User: An exposed arginine, a side chain suited to gripping DNA, stands out at this site on the single-stranded DNA-binding protein from Nitrospira.

Target: MTYAHVELVGRVATTPVCAAVGARRVTNLRVAIDRPIQATRPGHTPPLFLSVCIWDHALDHQLPSLTKGQTVKVTGRLDTRTSAHTGLTYTHVVTDHIELMPPEVHRRAA

Starting nanobody binder: QVQLQESGGGLVQAGGSLRLSCAASGSISVDDIVGWYRQAPGKQREFVAISYDRDTWYAGSVKGRFTISRDNAKNTVYLQMNSLEPEDTAVYYCNVMDPVPDYWGQGTQVTVSA

How should I read the trials?

Model: Structures and binding effects alike are computed estimates, untested by experiment. Each trial is compared with the parent sequence, the best so far, which changes only when I say so. Numbering is sequential along each chain, with no antibody scheme.

User: Is D53Q, in CDR2, likely to harm binding?

Model: Yes, it is predicted to be harmful. Binder Asp53 forms a salt bridge with target Arg11, whereas neutral glutamine only grazes it, suggesting that the charge matters.

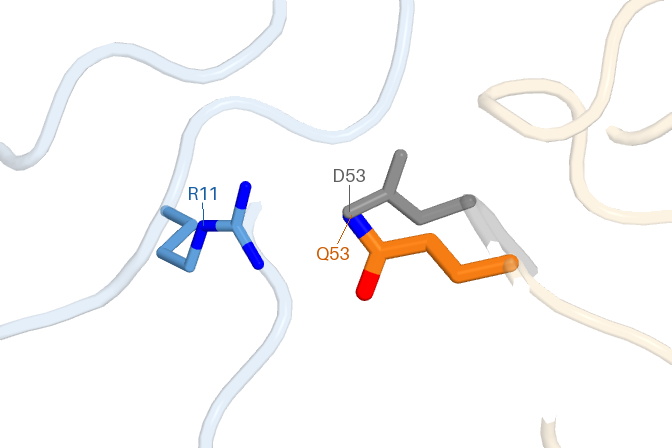
D53Q beside target Arg11, with the old side chain gray, the new one orange and target residues blue. The close-ups each come from a single predicted structure, whose polar contacts are dashed; the text counts only contacts that most of the models share.

User: Is P101T, in CDR3, a gain or a loss?

Model: A wash, as modeled. Proline rests against target Ser83 and Tyr90. Threonine gives that up for a backbone hydrogen bond to target Arg30, while salt bridges rearrange elsewhere.

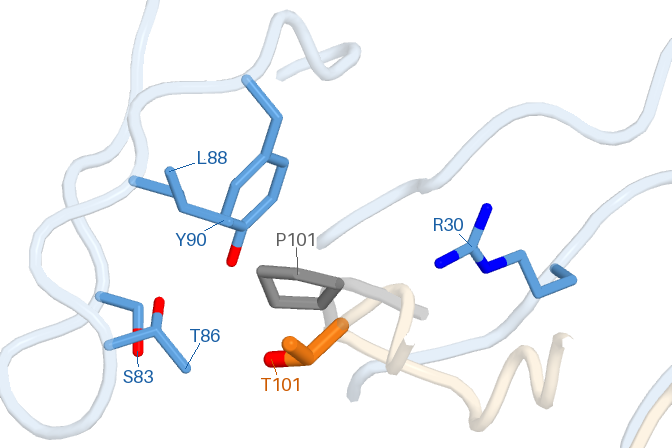
P101T with target Arg30, Ser83 and Tyr90.

User: Suppose someone swaps in W57D+D102R. Is that an upgrade?

Model: No, a large predicted downgrade, with no reliable binding arrangement. In the parent, CDR2's Trp57 covers the target loop from His44 to Pro47, and CDR3's Asp102 pairs with target Arg30. Lost hydrophobic contact or charge repulsion could be responsible.

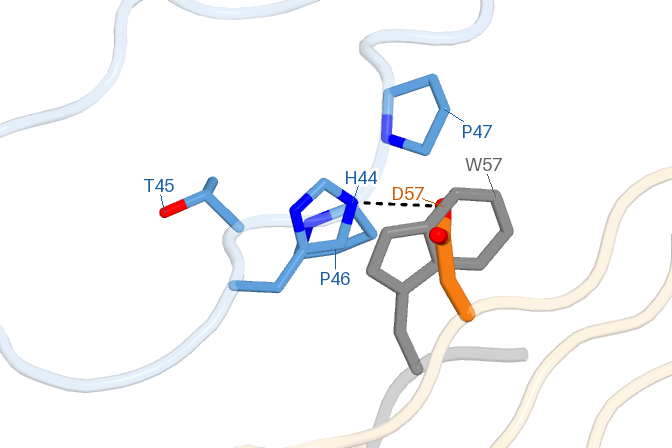
W57D with target His44, Thr45, Pro46 and Pro47.

User: How does binding shift with D32Y+M97L?

Model: Downward, in the prediction. CDR1's Asp32 bonds to target Lys68 and the Thr15 backbone, while tyrosine finds no lasting contact. CDR3's Leu97 keeps methionine's contact with target Phe49 and adds Arg30. Losing aspartate seems the likelier cause, though neither substitution is isolated.

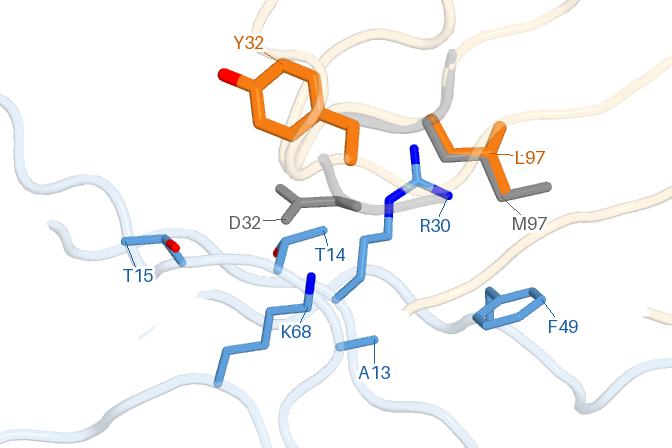
D32Y+M97L with target Thr15, Arg30, Phe49 and Lys68.

User: Should I prioritize Y52V+D53E?

Model: No, predicted binding falls. In CDR2, Tyr52 hydrogen-bonds to target Arg11 and lies against Ala13, Ala32 and Phe49; valine reaches only Ala13 and Phe49. The longer Glu53 keeps its charge but leaves target Arg11 for Lys68 and the Gly69 backbone. Either change could contribute.

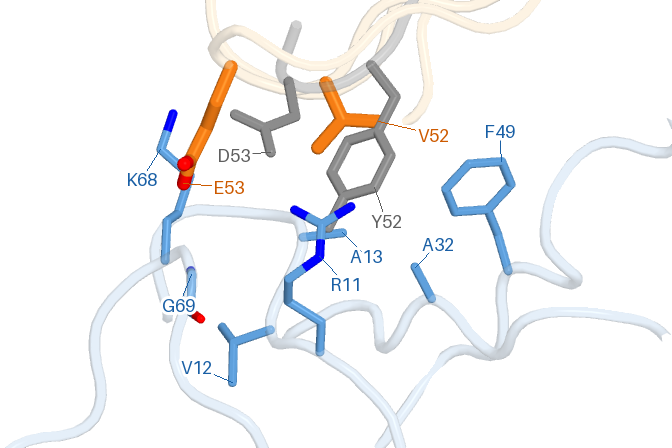
Y52V+D53E with target Arg11, Ala13, Phe49 and Lys68.

User: Is P101E likely to be harmful?

Model: No, it is predicted to help, and it enters the parent sequence. Replacing proline's packing, glutamate forms a salt bridge with target Arg81 and hydrogen bonds to Ser83 and Tyr90. Its backbone bonds to target Arg30, but so does threonine's, so the carboxylate probably supplies the gain.

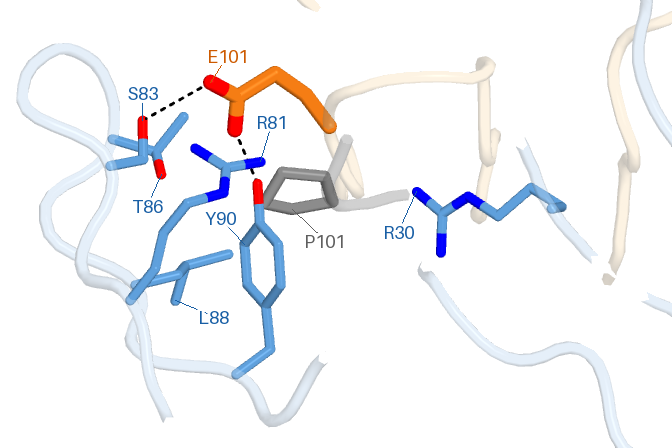
P101E with target Arg30, Arg81, Ser83 and Tyr90.

User: Does V100L, next door, count as a gain or a loss?

Model: Neither, by the prediction. Like valine, leucine touches target Asn28 and bonds through its backbone to Arg81. Its added packing against that arginine brings no evident benefit.

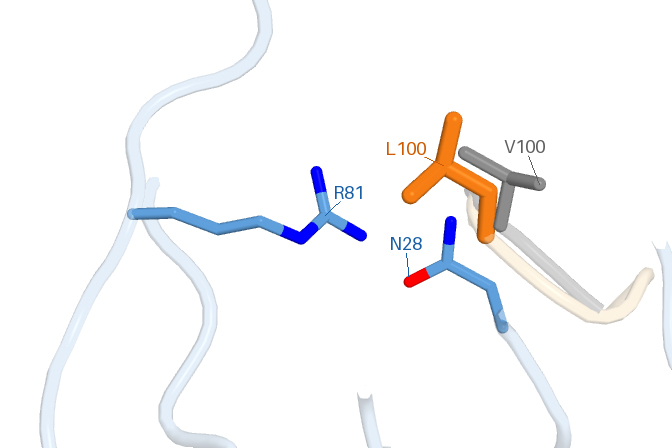
V100L with target Asn28 and Arg81.

User: Would Y58R+V100T be an upgrade?

Model: No, more of a wash in the model. CDR2 position 58 only skims target His44 with either side chain. Thr100, shaped much like valine, preserves the contacts with target Asn28 and Arg81.

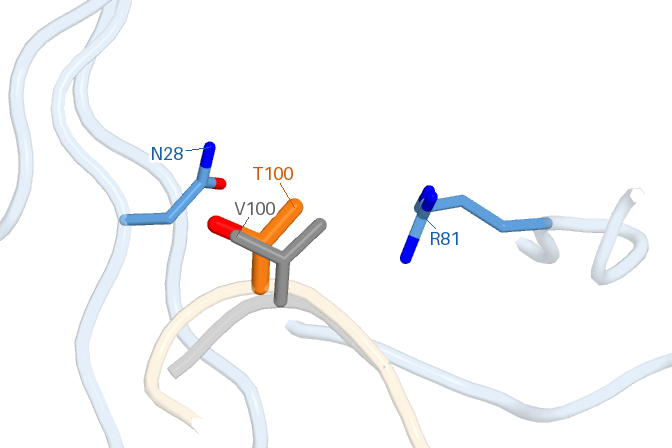
V100T with target Asn28 and Arg81.

User: How does binding shift, if at all, with W57L?

Model: Predicted binding shifts upward, and W57L joins the parent sequence. Tryptophan spans target Thr45, Pro46 and Pro47, while leucine touches only Pro47. The binder repositions, with its Asp32 gaining contact with target Thr14 and the Thr15 backbone. A smaller hydrophobic residue may let it sit better.

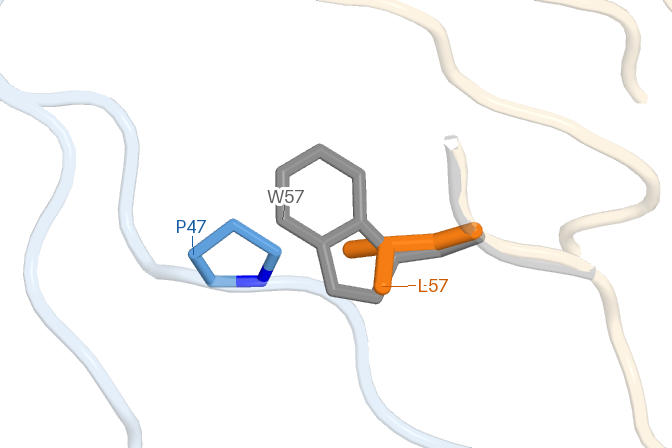
W57L with target Pro47, the old binder overlaid on the new pose.

User: Does Y58W+D102N deserve priority?

Model: No, binding is expected to fall. Tyr58 has no stable contact, and tryptophan merely brushes target Gly43 and His44. Neutral Asn102 loses aspartate's salt bridge with target Arg30, the likelier cause, though the substitutions come together.

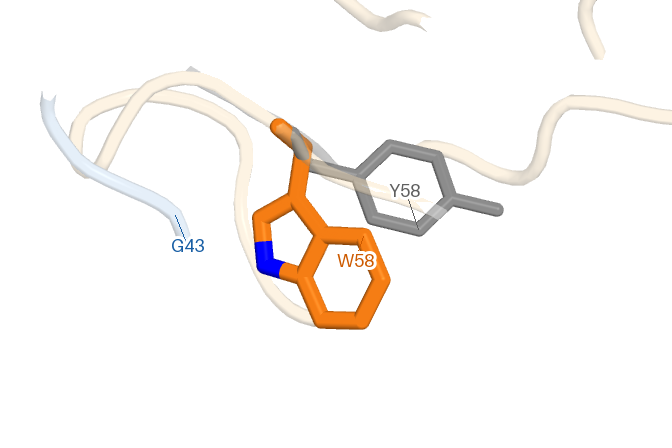
Y58W with target Gly43.

User: Is I33V, in CDR1, likely to hurt?

Model: No, it is predicted to be neutral. The shorter valine loses target Thr14 and Arg30 but keeps Ala13 and Phe49, which apparently suffices.

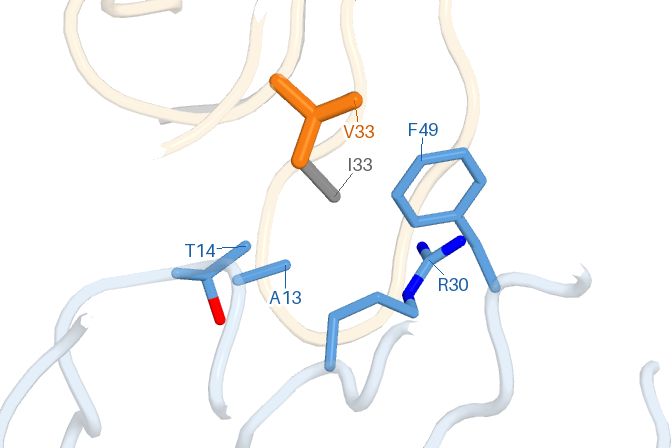
I33V with target Ala13, Thr14, Arg30 and Phe49.

User: Is D55T, in CDR2, a gain or a loss?

Model: Seemingly neither, as computed. A hydrogen bond to target Arg11 replaces the salt bridge. With binder Asp53 still paired to that arginine, this charge may be dispensable.

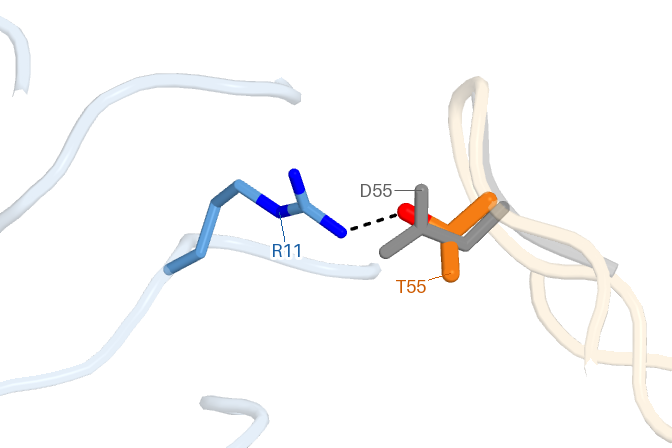
D55T with target Arg11.

User: Suppose Y52V goes in alone. Is that an upgrade?

Model: No, a large predicted downgrade. Tyrosine now lies against target Ala32, Pro47 and Phe49, whereas valine hardly reaches Ala13. Binder Asp32 also loses its hold on target Thr14, Thr15 and Lys68, suggesting that the ring steadies the wider interface.

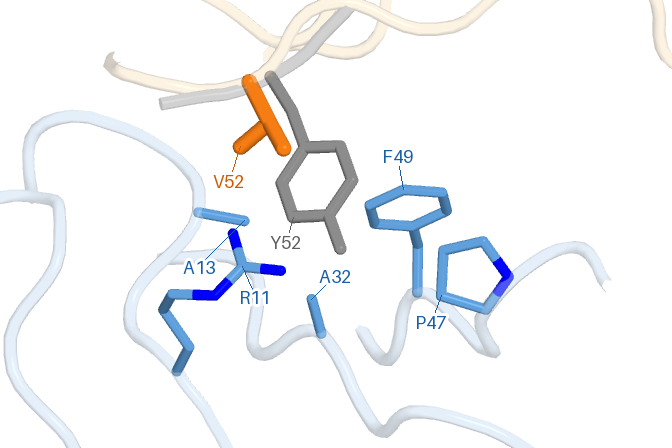
Y52V with target Ala13, Ala32, Pro47 and Phe49.

User: Which way does D31S+I33V shift binding?

Model: It doesn't shift in the prediction. CDR1's Ser31 loses aspartate's salt bridge with target Lys68 but keeps the backbone hydrogen bond to it. Val33 again retains target Ala13 and Phe49.

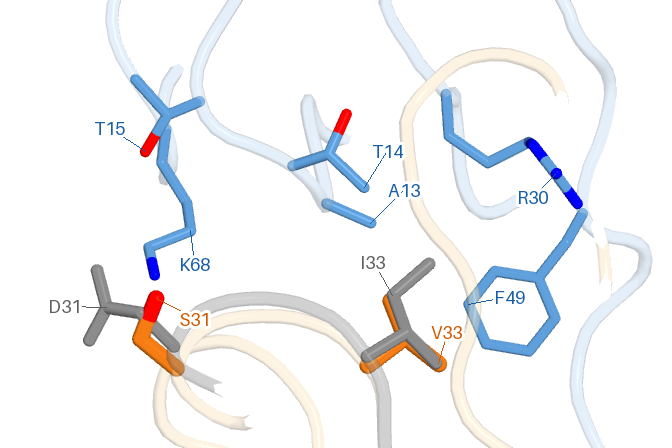
D31S+I33V with target Ala13, Phe49 and Lys68.

User: Should I prioritize D55Y?

Model: There is no particular reason to, as predicted binding is unchanged. Tyrosine lies against target Arg11 and hydrogen-bonds to it, apparently making up for the salt bridge.

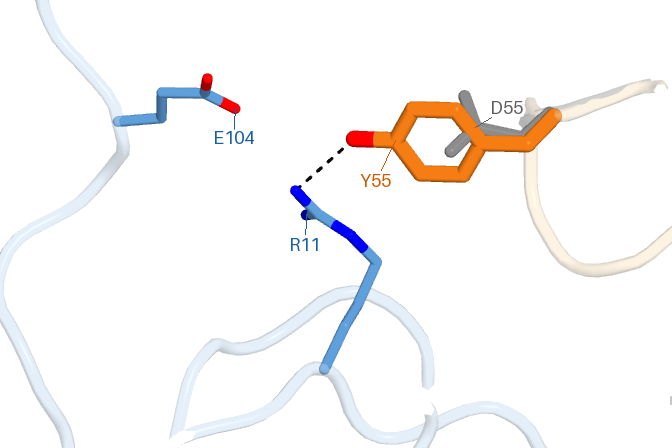
D55Y with target Arg11 and Glu104.

User: Is V100D likely to be harmful?

Model: No, it is modeled as neutral. Valine's packing against target Asn28 and Tyr90 gives way to a salt bridge with Arg81, seemingly an even trade.

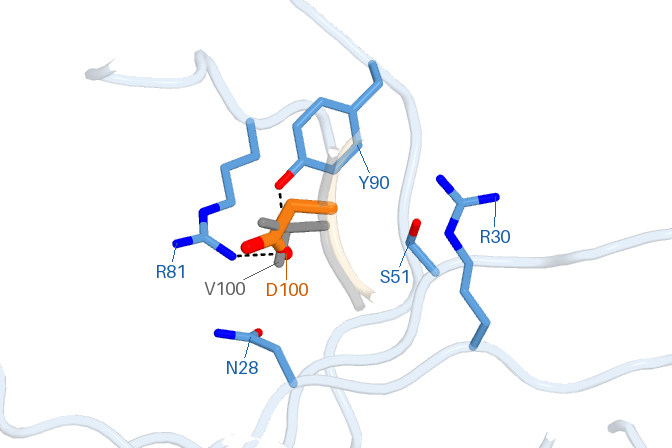
V100D with target Asn28, Arg81 and Tyr90.

User: Is D53P+P99D a gain or a loss?

Model: A predicted loss. Pro53 touches target Ala13 and Lys68 but cannot form the Arg11 salt bridge. CDR3's Asp99 keeps proline's backbone bonds to target Arg30 and Ser51, yet loses Thr14. The result echoes D53Q, although P99D may share the blame.

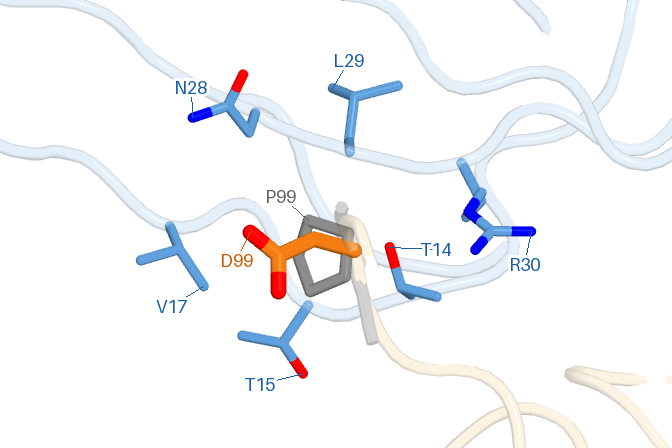
P99D with target Thr14, Val17, Asn28, Leu29 and Arg30.

User: Would swapping in D55I be an upgrade?

Model: No, another predicted wash. Isoleucine rests against target Arg11 in place of the salt bridge, so even a nonpolar side chain appears acceptable here.

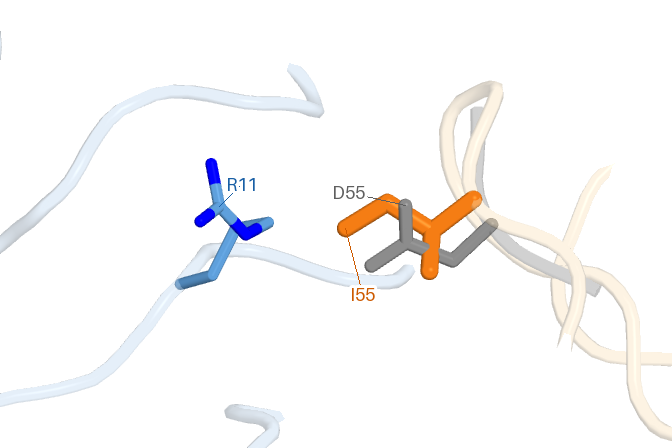
D55I with target Arg11.

User: How does binding shift with D98T+V100L?

Model: Upward, as modeled, and both enter the parent sequence. CDR3's Thr98 keeps aspartate's backbone bond to target Arg30. Leu100 stays against target Asn28, exchanging Tyr90 contact for a backbone bond to Arg81, while binder Glu101 and Asp102 gain hydrogen bonds to target Tyr90. V100L alone is neutral in an earlier parent and D98T is never isolated, so the credit belongs to the pair.

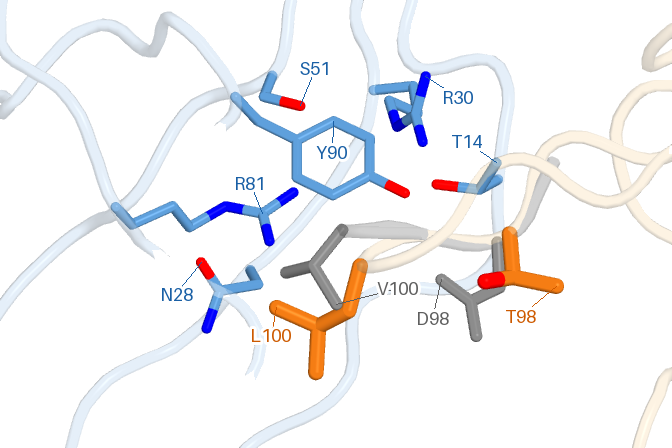
D98T+V100L with target Asn28, Arg30, Arg81 and Tyr90.

User: Which design is best overall?

Model: The one carrying W57L+D98T+V100L+P101E, which is predicted to bind far better than the start, with a confidently modeled interface.

Final sequence: QVQLQESGGGLVQAGGSLRLSCAASGSISVDDIVGWYRQAPGKQREFVAISYDRDTLYAGSVKGRFTISRDNAKNTVYLQMNSLEPEDTAVYYCNVMTPLEDYWGQGTQVTVSA

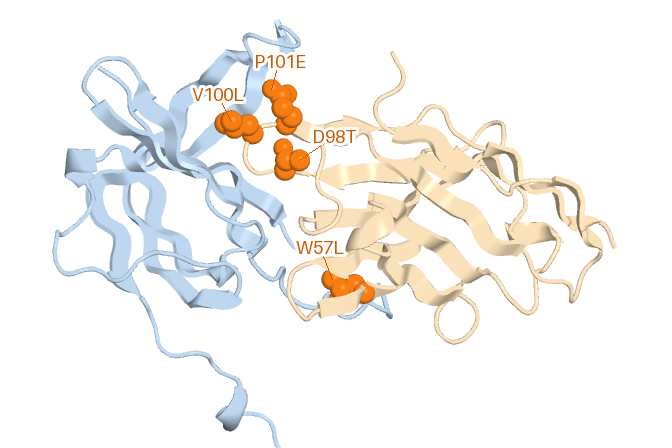
The final complex, with the target pale blue, the binder pale orange and side chains differing from the start as orange spheres.

User: What does this target want from a binder?

Model: The predictions favor well-placed acids facing its basic and polar residues: binder Asp53 at target Arg11, Glu101 at Ser83 and Tyr90, and probably Asp102 at Arg30. Glutamate's salt bridge with target Arg81 is absent from the final model, so its hydrogen bonds may matter more.

They also favor a hydrophobic group around target Phe49, with tyrosine at binder position 52, supported by Ile33 and Met97, and leucine over tryptophan at 57 beside target Pro47. CDR3 holds target Arg30 and Arg81 through backbone bonds, with Thr98 and Leu100 favored together. Binder positions 55 and 100 tolerate varied chemistry, while 31 accepts serine and 33 valine.

The predictions argue against shrinking binder Tyr52 to valine or neutralizing Asp53. Less certainly, because the evidence comes from paired substitutions, they disfavor tyrosine at 32, aspartate at 57, and removing or reversing the charge at 102.